A nanobody against the flagellar protein FliT

The starting design is a nanobody that sits against a helical stretch of FliT from Methylobacter. Its three binding loops, CDR1, CDR2 and CDR3, cover one end of the site, and its framework covers the other. All structures and binding outcomes here come from computation, not experiment.

Target sequence: MSLSIQQNKLAEIIDFTDKMLGYANAGDWESVDALQRIRDGVITDLFSDSVIVEADFLAEQIRHILKVDKEIMALGWLYRNDLQEQLRKIQQGKSAVKAYSAL

Starting nanobody, numbered sequentially rather than by an antibody scheme: QVQLQESGGGLVQAGGSLRLSCAASGRTFSIAAMGWFRQAPGTEREFVAAITWSGGTTYYADSVKGRFTISIDKAKNTVYLQMNSLKPEDTAVYYCAADAEISPGYYEEYWGQGTQVTVSS

Predicted complex (target, then binder):
């Protein structure tokens, strides 16, 4: 795999990573998941050969990816807790009004 | 692997203010997010507020919006909850929680022991 091909694949990975953060901030977790799968494929392809990208540059890009992925995970945690609280309130309403319902 | 210690609870008059703190300590972890929950006797634990560590994105329960502010001090691994305009219904044990990366790509949720907040009328 040529250096220019590896550089292009790394640029694609960064672009997918940045887009995933945008979707996470918008609450579009389906798009986050879909882009993650595509990005995982490009990552696998890039590292299937010896990587000849300059080491310090590669390390900087990896650091960026890990930093953004950590924020995506954090946003997911907040979203799940907010969703769980909304569901708790709905279930409490159901329990107060419809606990006597057989369904 | 991660230990959370709350402080700053106590007794306060309605309309008053308190600031809760929660410090994270332990070995080899990276905080992704922290938050506050509360539980009054005879109720389920409820979400209060949370913040992402890096981006600073916040979420608040509707019951506390405009009165409570969550913030962080990254250098101290500490999250704060500034509670203003306190009401008797804010009386609860307040728990700190964190989502932490304990190894690459592996996240676990941790909980503190709780701090009592009592708001008298």
């Amino acid at each position: 795999m040529s250096l220019s091909i590896q550089q292009n694949k790394l640029a694609e990975i960064i672009d997918f990573t940045d887009k995933m953060l945008g979707y996470a901030n918008a609450g579009d977790w389906e798009s986050v998941d879909a882009l993650q799968r595509i990005r995982d494929g490009v990552i696998t392809d890039l590292f299937s050969d010896s990587v000849i990208v300059e080491a310090d540059f590669l390390a900087e890009q990896i650091r960026h990816i890990l930093k953004v992925d950590k924020e995506i995970m954090a946003l997911g945690w907040l979203y799940r807790n907010d969703l769980q609280e909304q569901l708790r309130k709905i279930q409490q309403g159901k329990s107060a009004v419809k606990a006597y319902s057989a369904l | 692997q991660v230990q959370l210690q709350e402080s700053g609870g106590g007794l306060v008059q309605a309309g008053g203010s308190l600031r809760l703190s929660c410090a994270a300590s332990g070995r080899t972890f990276s905080i992704a997010a922290m938050g506050w929950f509360r539980q009054a006797p005879g109720t389920e634990r409820e979400f209060v507020a949370a913040i992402t560590w890096s981006g600073g994105t916040t979420y608040y329960a509707d019951s506390v919006k405009g009165r409570f502010t969550i913030s962080i001090d990254k250098a101290k691994n500490t999250v704060y909850l500034q509670m203003n305009s306190l009401k008797p219904e804010d009386t609860a044990v307040y728990y700190c929680a964190a989502d932490a990366e304990i190894s690459p790509g592996y996240y676990e949720e941790y909980w503190g022991q709780g701090t009592q907040v009592t708001v008298s009328s």

CDR1 meets the target's K70, A74 and W77, CDR2 lies over its E71, L75 and L78, and CDR3 touches its M73 and W77. The framework reaches the target's N81, E85 and R88. Replacements are always in the binder, and each variant is built on the best design so far, called the template.

The first variant combines A32W in CDR1, A50L in CDR2 and A98Y in CDR3. A32 rests on the target's K70 and A74, A50 on L78, and A98 grazes W77. Swap these in and the nanobody ends up a far weaker predicted binder. No reliable pose emerges, perhaps because the larger side chains lack room.

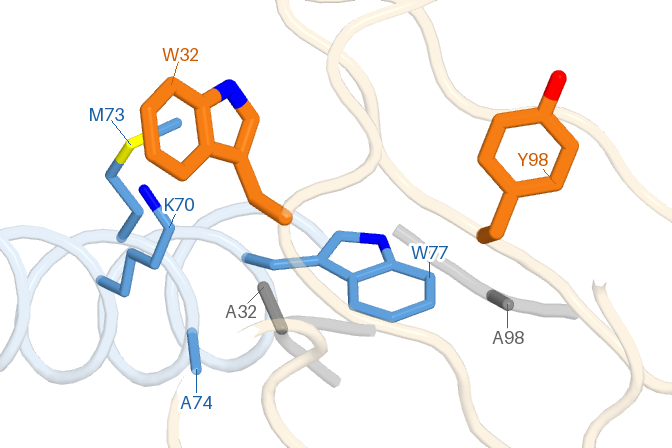
A32W and A98Y near target K70, M73, A74 and W77, with old side chains gray, new ones orange and target residues blue. The close-ups each come from a single predicted structure, whose polar contacts are dashed; only those that persist from model to model count as bonds in the text.

Next come T52D, Y59T and Y107S. T52 hydrogen-bonds to the target's E71 and touches A74, L75 and L78; Y59 lies on its L78 and D82, and Y107 on M73. Relative to the template, these greatly weaken the predicted association. The pose is uncertain. Aspartate may repel E71, and losing both rings removes packing surface.

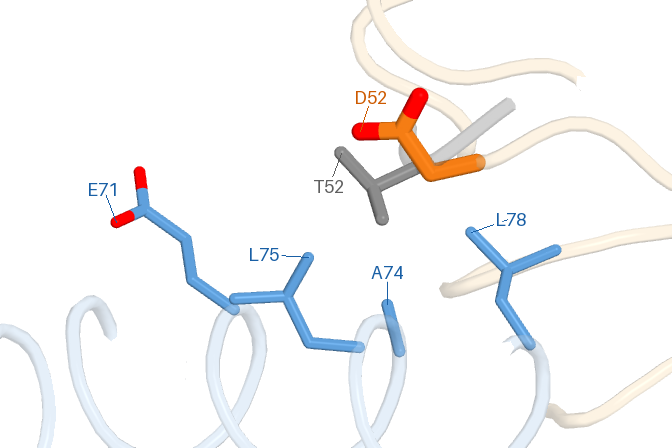
T52D beside target E71, A74, L75 and L78.

T57I and Y107T alter residues lying on the target's L75 and M73, respectively. In terms of predicted binding, the pair is an improvement and becomes the template. I57 reaches L78 as well as L75, T107 keeps M73, and the binder's S54 takes over hydrogen bonding to E71 from T52 and G55. Wider leucine coverage may help, though neither replacement is tested alone.

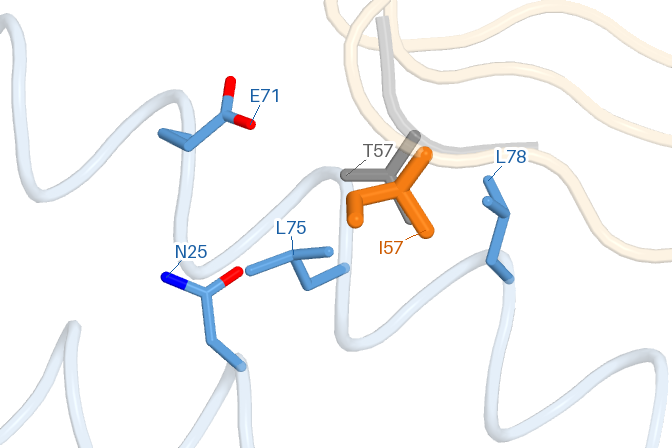
T57I with target N25, E71, L75 and L78.

A33D changes an alanine against the target's A74 and W77, while E109R changes a CDR3 glutamate hydrogen-bonded to W77. When they are modeled, the complex is strongly destabilized. It has no dependable pose; burying a charge against a nonpolar patch is one plausible cost.

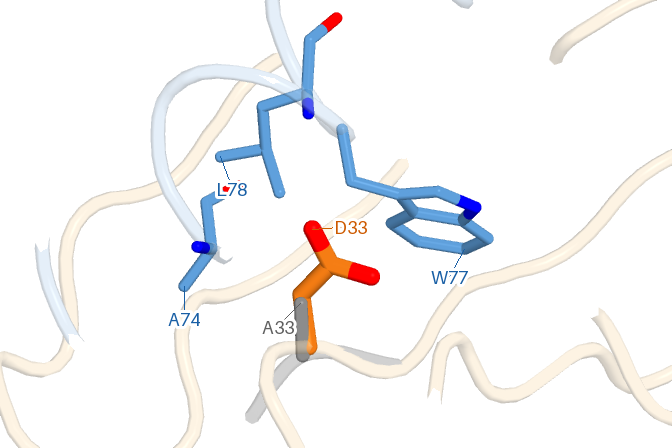
A33D, overlaid on the earlier pose, with target A74, W77 and L78.

A33P alters the same alanine, alongside D99E at a CDR3 residue resting on the target's W77. Swap these in and predicted binding ends up much weaker. The binder cannot be placed with confidence, possibly because proline distorts CDR1.

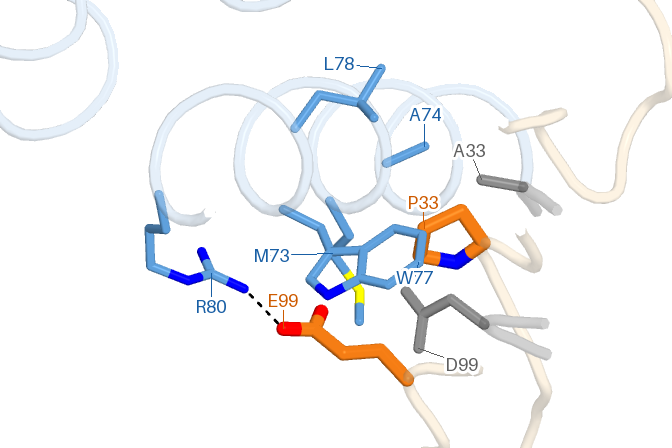
A33P and D99E with target M73, A74, W77, L78 and R80.

Another variant carries S30H, D99S and G105S. S30 hydrogen-bonds to the target's K70, D99 touches W77, and G105 brushes M73. Relative to the template, the modeled association weakens sharply. S99 keeps W77, but H30 hardly reaches K70, S105 makes no lasting contact, and the binder's E44 leaves R88. The lost hydrogen bond may contribute.

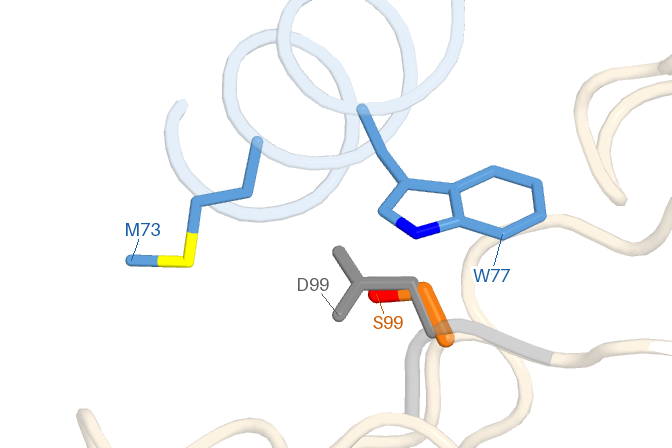
D99S beside target M73 and W77.

A97F and T107I change CDR3 residues against the target's W77 and M73, respectively. For predicted binding, this is a large step backward. No convincing pose remains, and phenylalanine may be crowding the tryptophan.

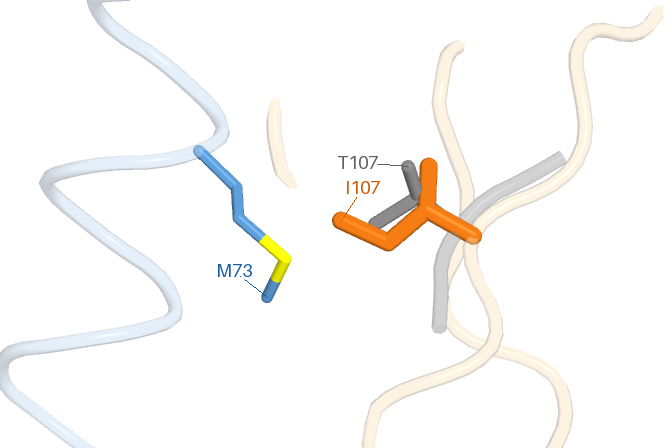
T107I, overlaid on the earlier pose, beside target M73.

I57D changes the residue covering the target's L75 and L78, and G105N the glycine skimming M73. When modeled, the complex is greatly destabilized. Its arrangement is unresolved, but a carboxylate would be an awkward neighbor for leucines.

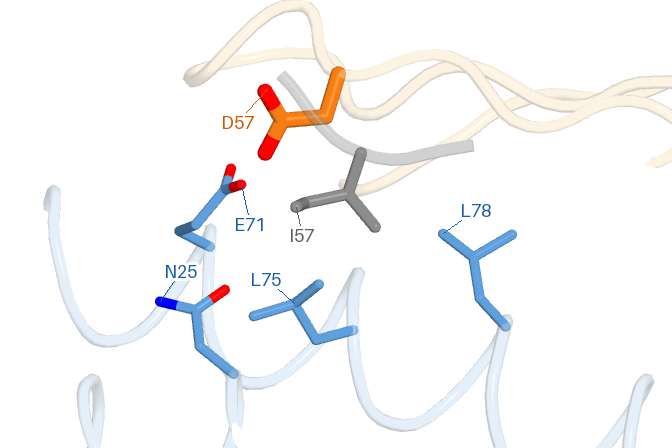
I57D with target N25, E71, L75 and L78.

G105N returns with S30N and G35R. G105 is near the target's M73, S30 bonds to K70, and G35 of CDR1 just reaches W77. Swap in all three and the nanobody is expected to bind far more weakly. No trustworthy pose appears; arginine may not fit where glycine stood.

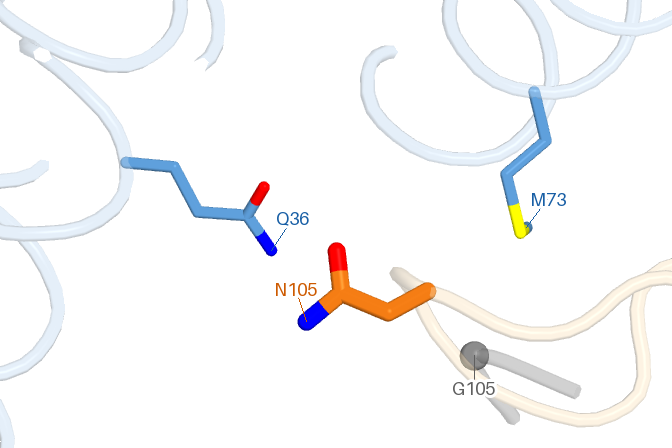
G105N, overlaid on the earlier pose, with target Q36 and M73.

G35S, D99E and Y106I follow. G35 and D99 adjoin the target's W77, and Y106 lightly touches M73. Relative to the template, they markedly weaken the computed association. Without a credible pose, contacts offer no explanation.

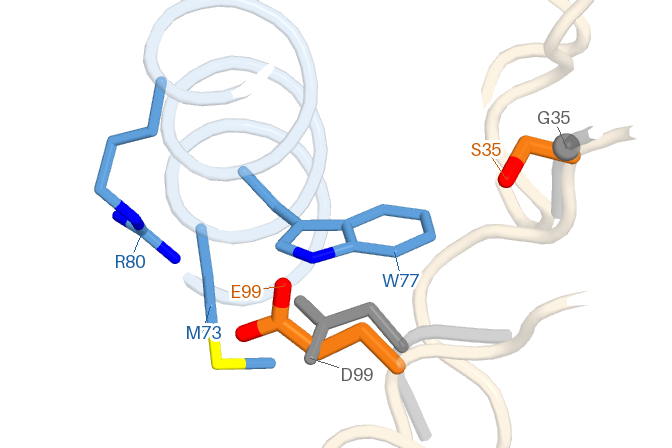
D99E and G35S with target M73, W77 and R80.

I51A shortens a CDR2 residue grazing the target's L78, and D99L changes the aspartate on W77. In predicted binding, this is an improvement, and both carry forward. A51 still grazes L78, and L99 lies on W77. Leucine probably suits the aromatic ring better than a charge does, although I51A may share the credit.

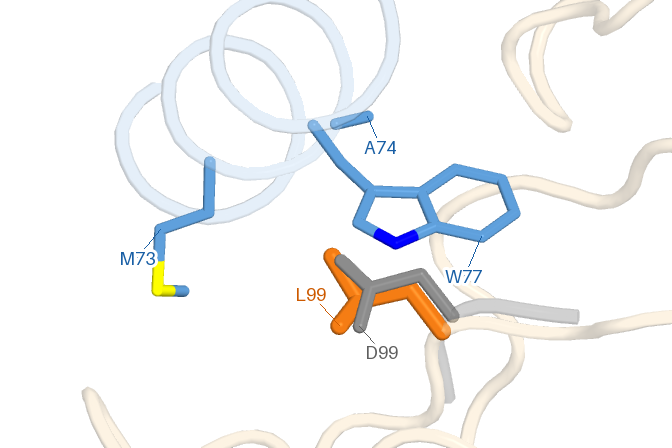
D99L with target M73, A74 and W77.

I31M changes a residue whose backbone bonds to the target's K70, and L99I reshapes the side chain on W77. When modeled, the complex is destabilized. Both contacts survive, but the binder's D62 loses a salt bridge to K89 and E109 loses packing on W77. Isoleucine's different branching may fit less well, though methionine could also be responsible.

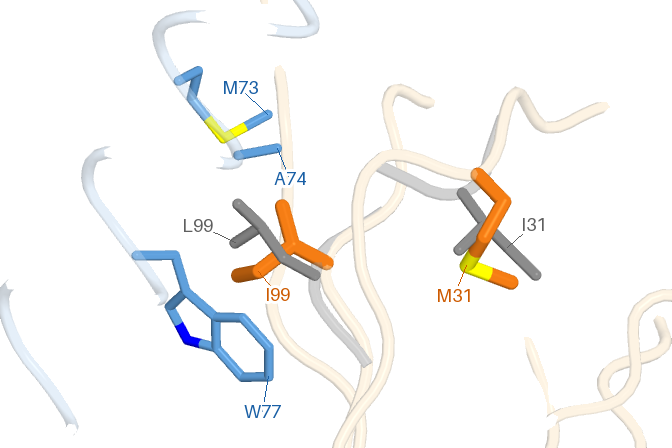
L99I and I31M with target M73, A74 and W77.

Now take G35R, A50S and S54E. G35 skims the target's W77, A50 rests on L78, and S54 hydrogen-bonds to E71. Swap these in and the result is a much weaker predicted binder. Its placement is unclear; arginine's bulk and a glutamate facing E71 are both suspects.

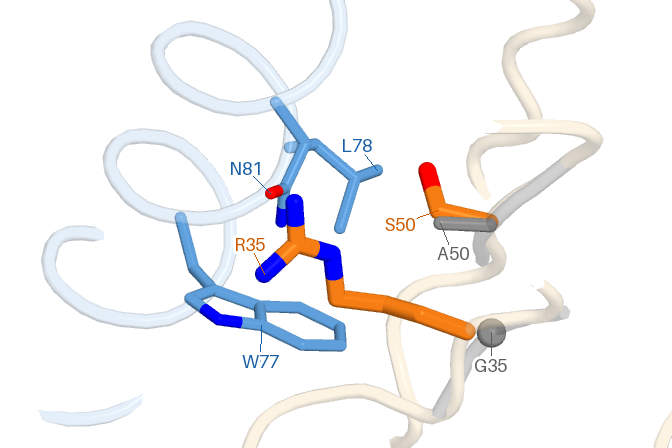
G35R and A50S, overlaid on the earlier pose, with target W77, L78 and N81.

I57T and T107Y restore the starting residues against the target's L75 and M73, while Y106K changes a residue now without steady contact. Relative to the template, they strengthen the predicted association, and all three are kept. T57 covers L75 and L78, and K106 makes no stable contact. Y107 lies on K70 and M73 and hydrogen-bonds to K70's backbone, which may explain the gain. Since the opposite replacements at 57 and 107 accompanied an earlier gain, their value seems to depend on context.

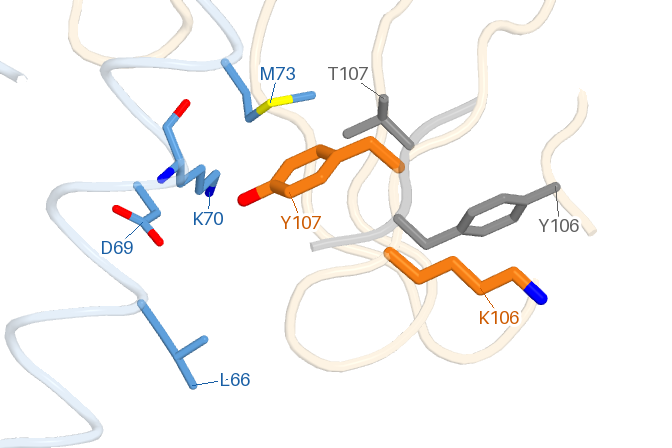
T107Y and Y106K with target L66, D69, K70 and M73.

L99R changes the leucine now on the target's M73 and W77, and E109D shortens the glutamate bonded to W77. In terms of predicted binding, this is a major step backward. D109 keeps its bond and gains a salt bridge to the target's R80, but R99 leaves M73 and brings a like charge near R80. Y107 also loses its backbone bond. Repulsion and poorer packing probably outweigh the new bridge.

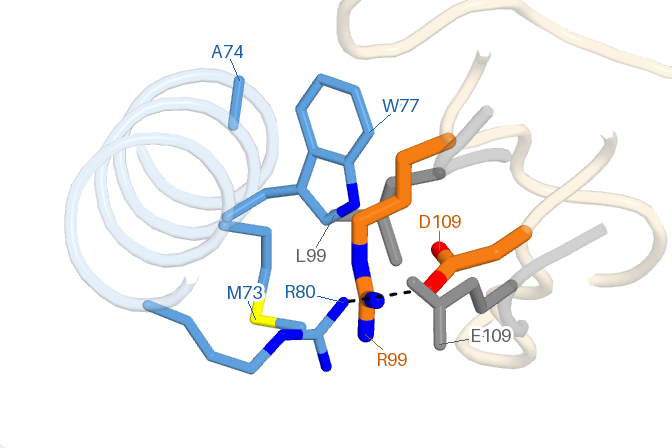
L99R and E109D with target M73, A74, W77 and R80.

S30M and E109T replace residues hydrogen-bonded to the target's K70 and W77, respectively. When modeled, the complex is destabilized. T109 keeps its bond and packs against W77, whereas M30 scarcely meets K70 and the binder's A32 leaves A74. Loosening of CDR1 is a likely cause.

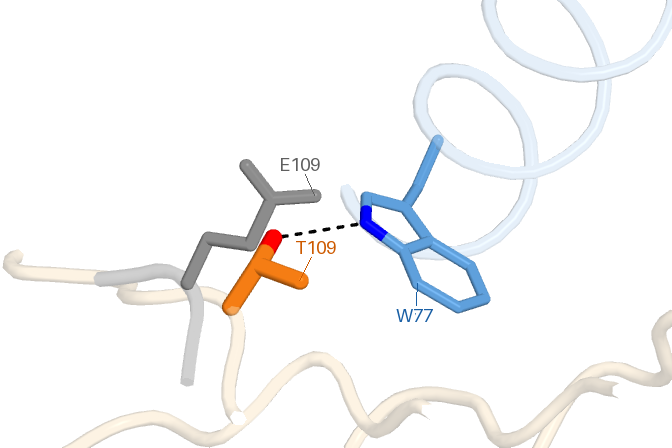
E109T beside target W77.

The best design overall differs from the start by I51A, D99L and Y106K. It is predicted to bind far better, with a confidently modeled interface.

Final sequence: QVQLQESGGGLVQAGGSLRLSCAASGRTFSIAAMGWFRQAPGTEREFVAAATWSGGTTYYADSVKGRFTISIDKAKNTVYLQMNSLKPEDTAVYYCAALAEISPGKYEEYWGQGTQVTVSS

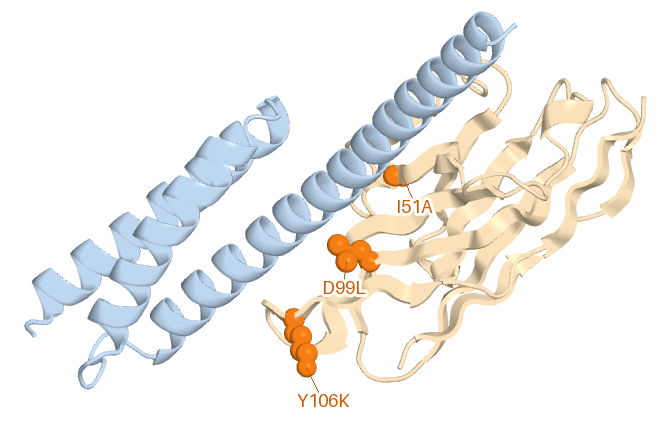
The final complex, with the target pale blue, the binder pale orange and side chains that differ from the start as orange spheres.

The predictions favor a close, largely nonpolar fit around the target's M73, A74, W77 and L78, though the individual preferences are inferred from combined replacements. That means small binder residues at 32, 33, 35, 50 and 97, leucine at 99, and threonine or isoleucine at 57 over the target's leucines. Polar anchors surround this core: the binder's S30, I31 backbone and Y107 hold K70, S54 bonds to E71, and E109 bonds to W77. In the framework, F37 and F47 cover the target's N81, while E46 and D62 pair with R88 and K89. The predictions argue against bulk at the small positions, charges buried on the nonpolar patch, acids facing the target's E71, arginine near its R80, and giving up the hydrogen bond from the binder's S30.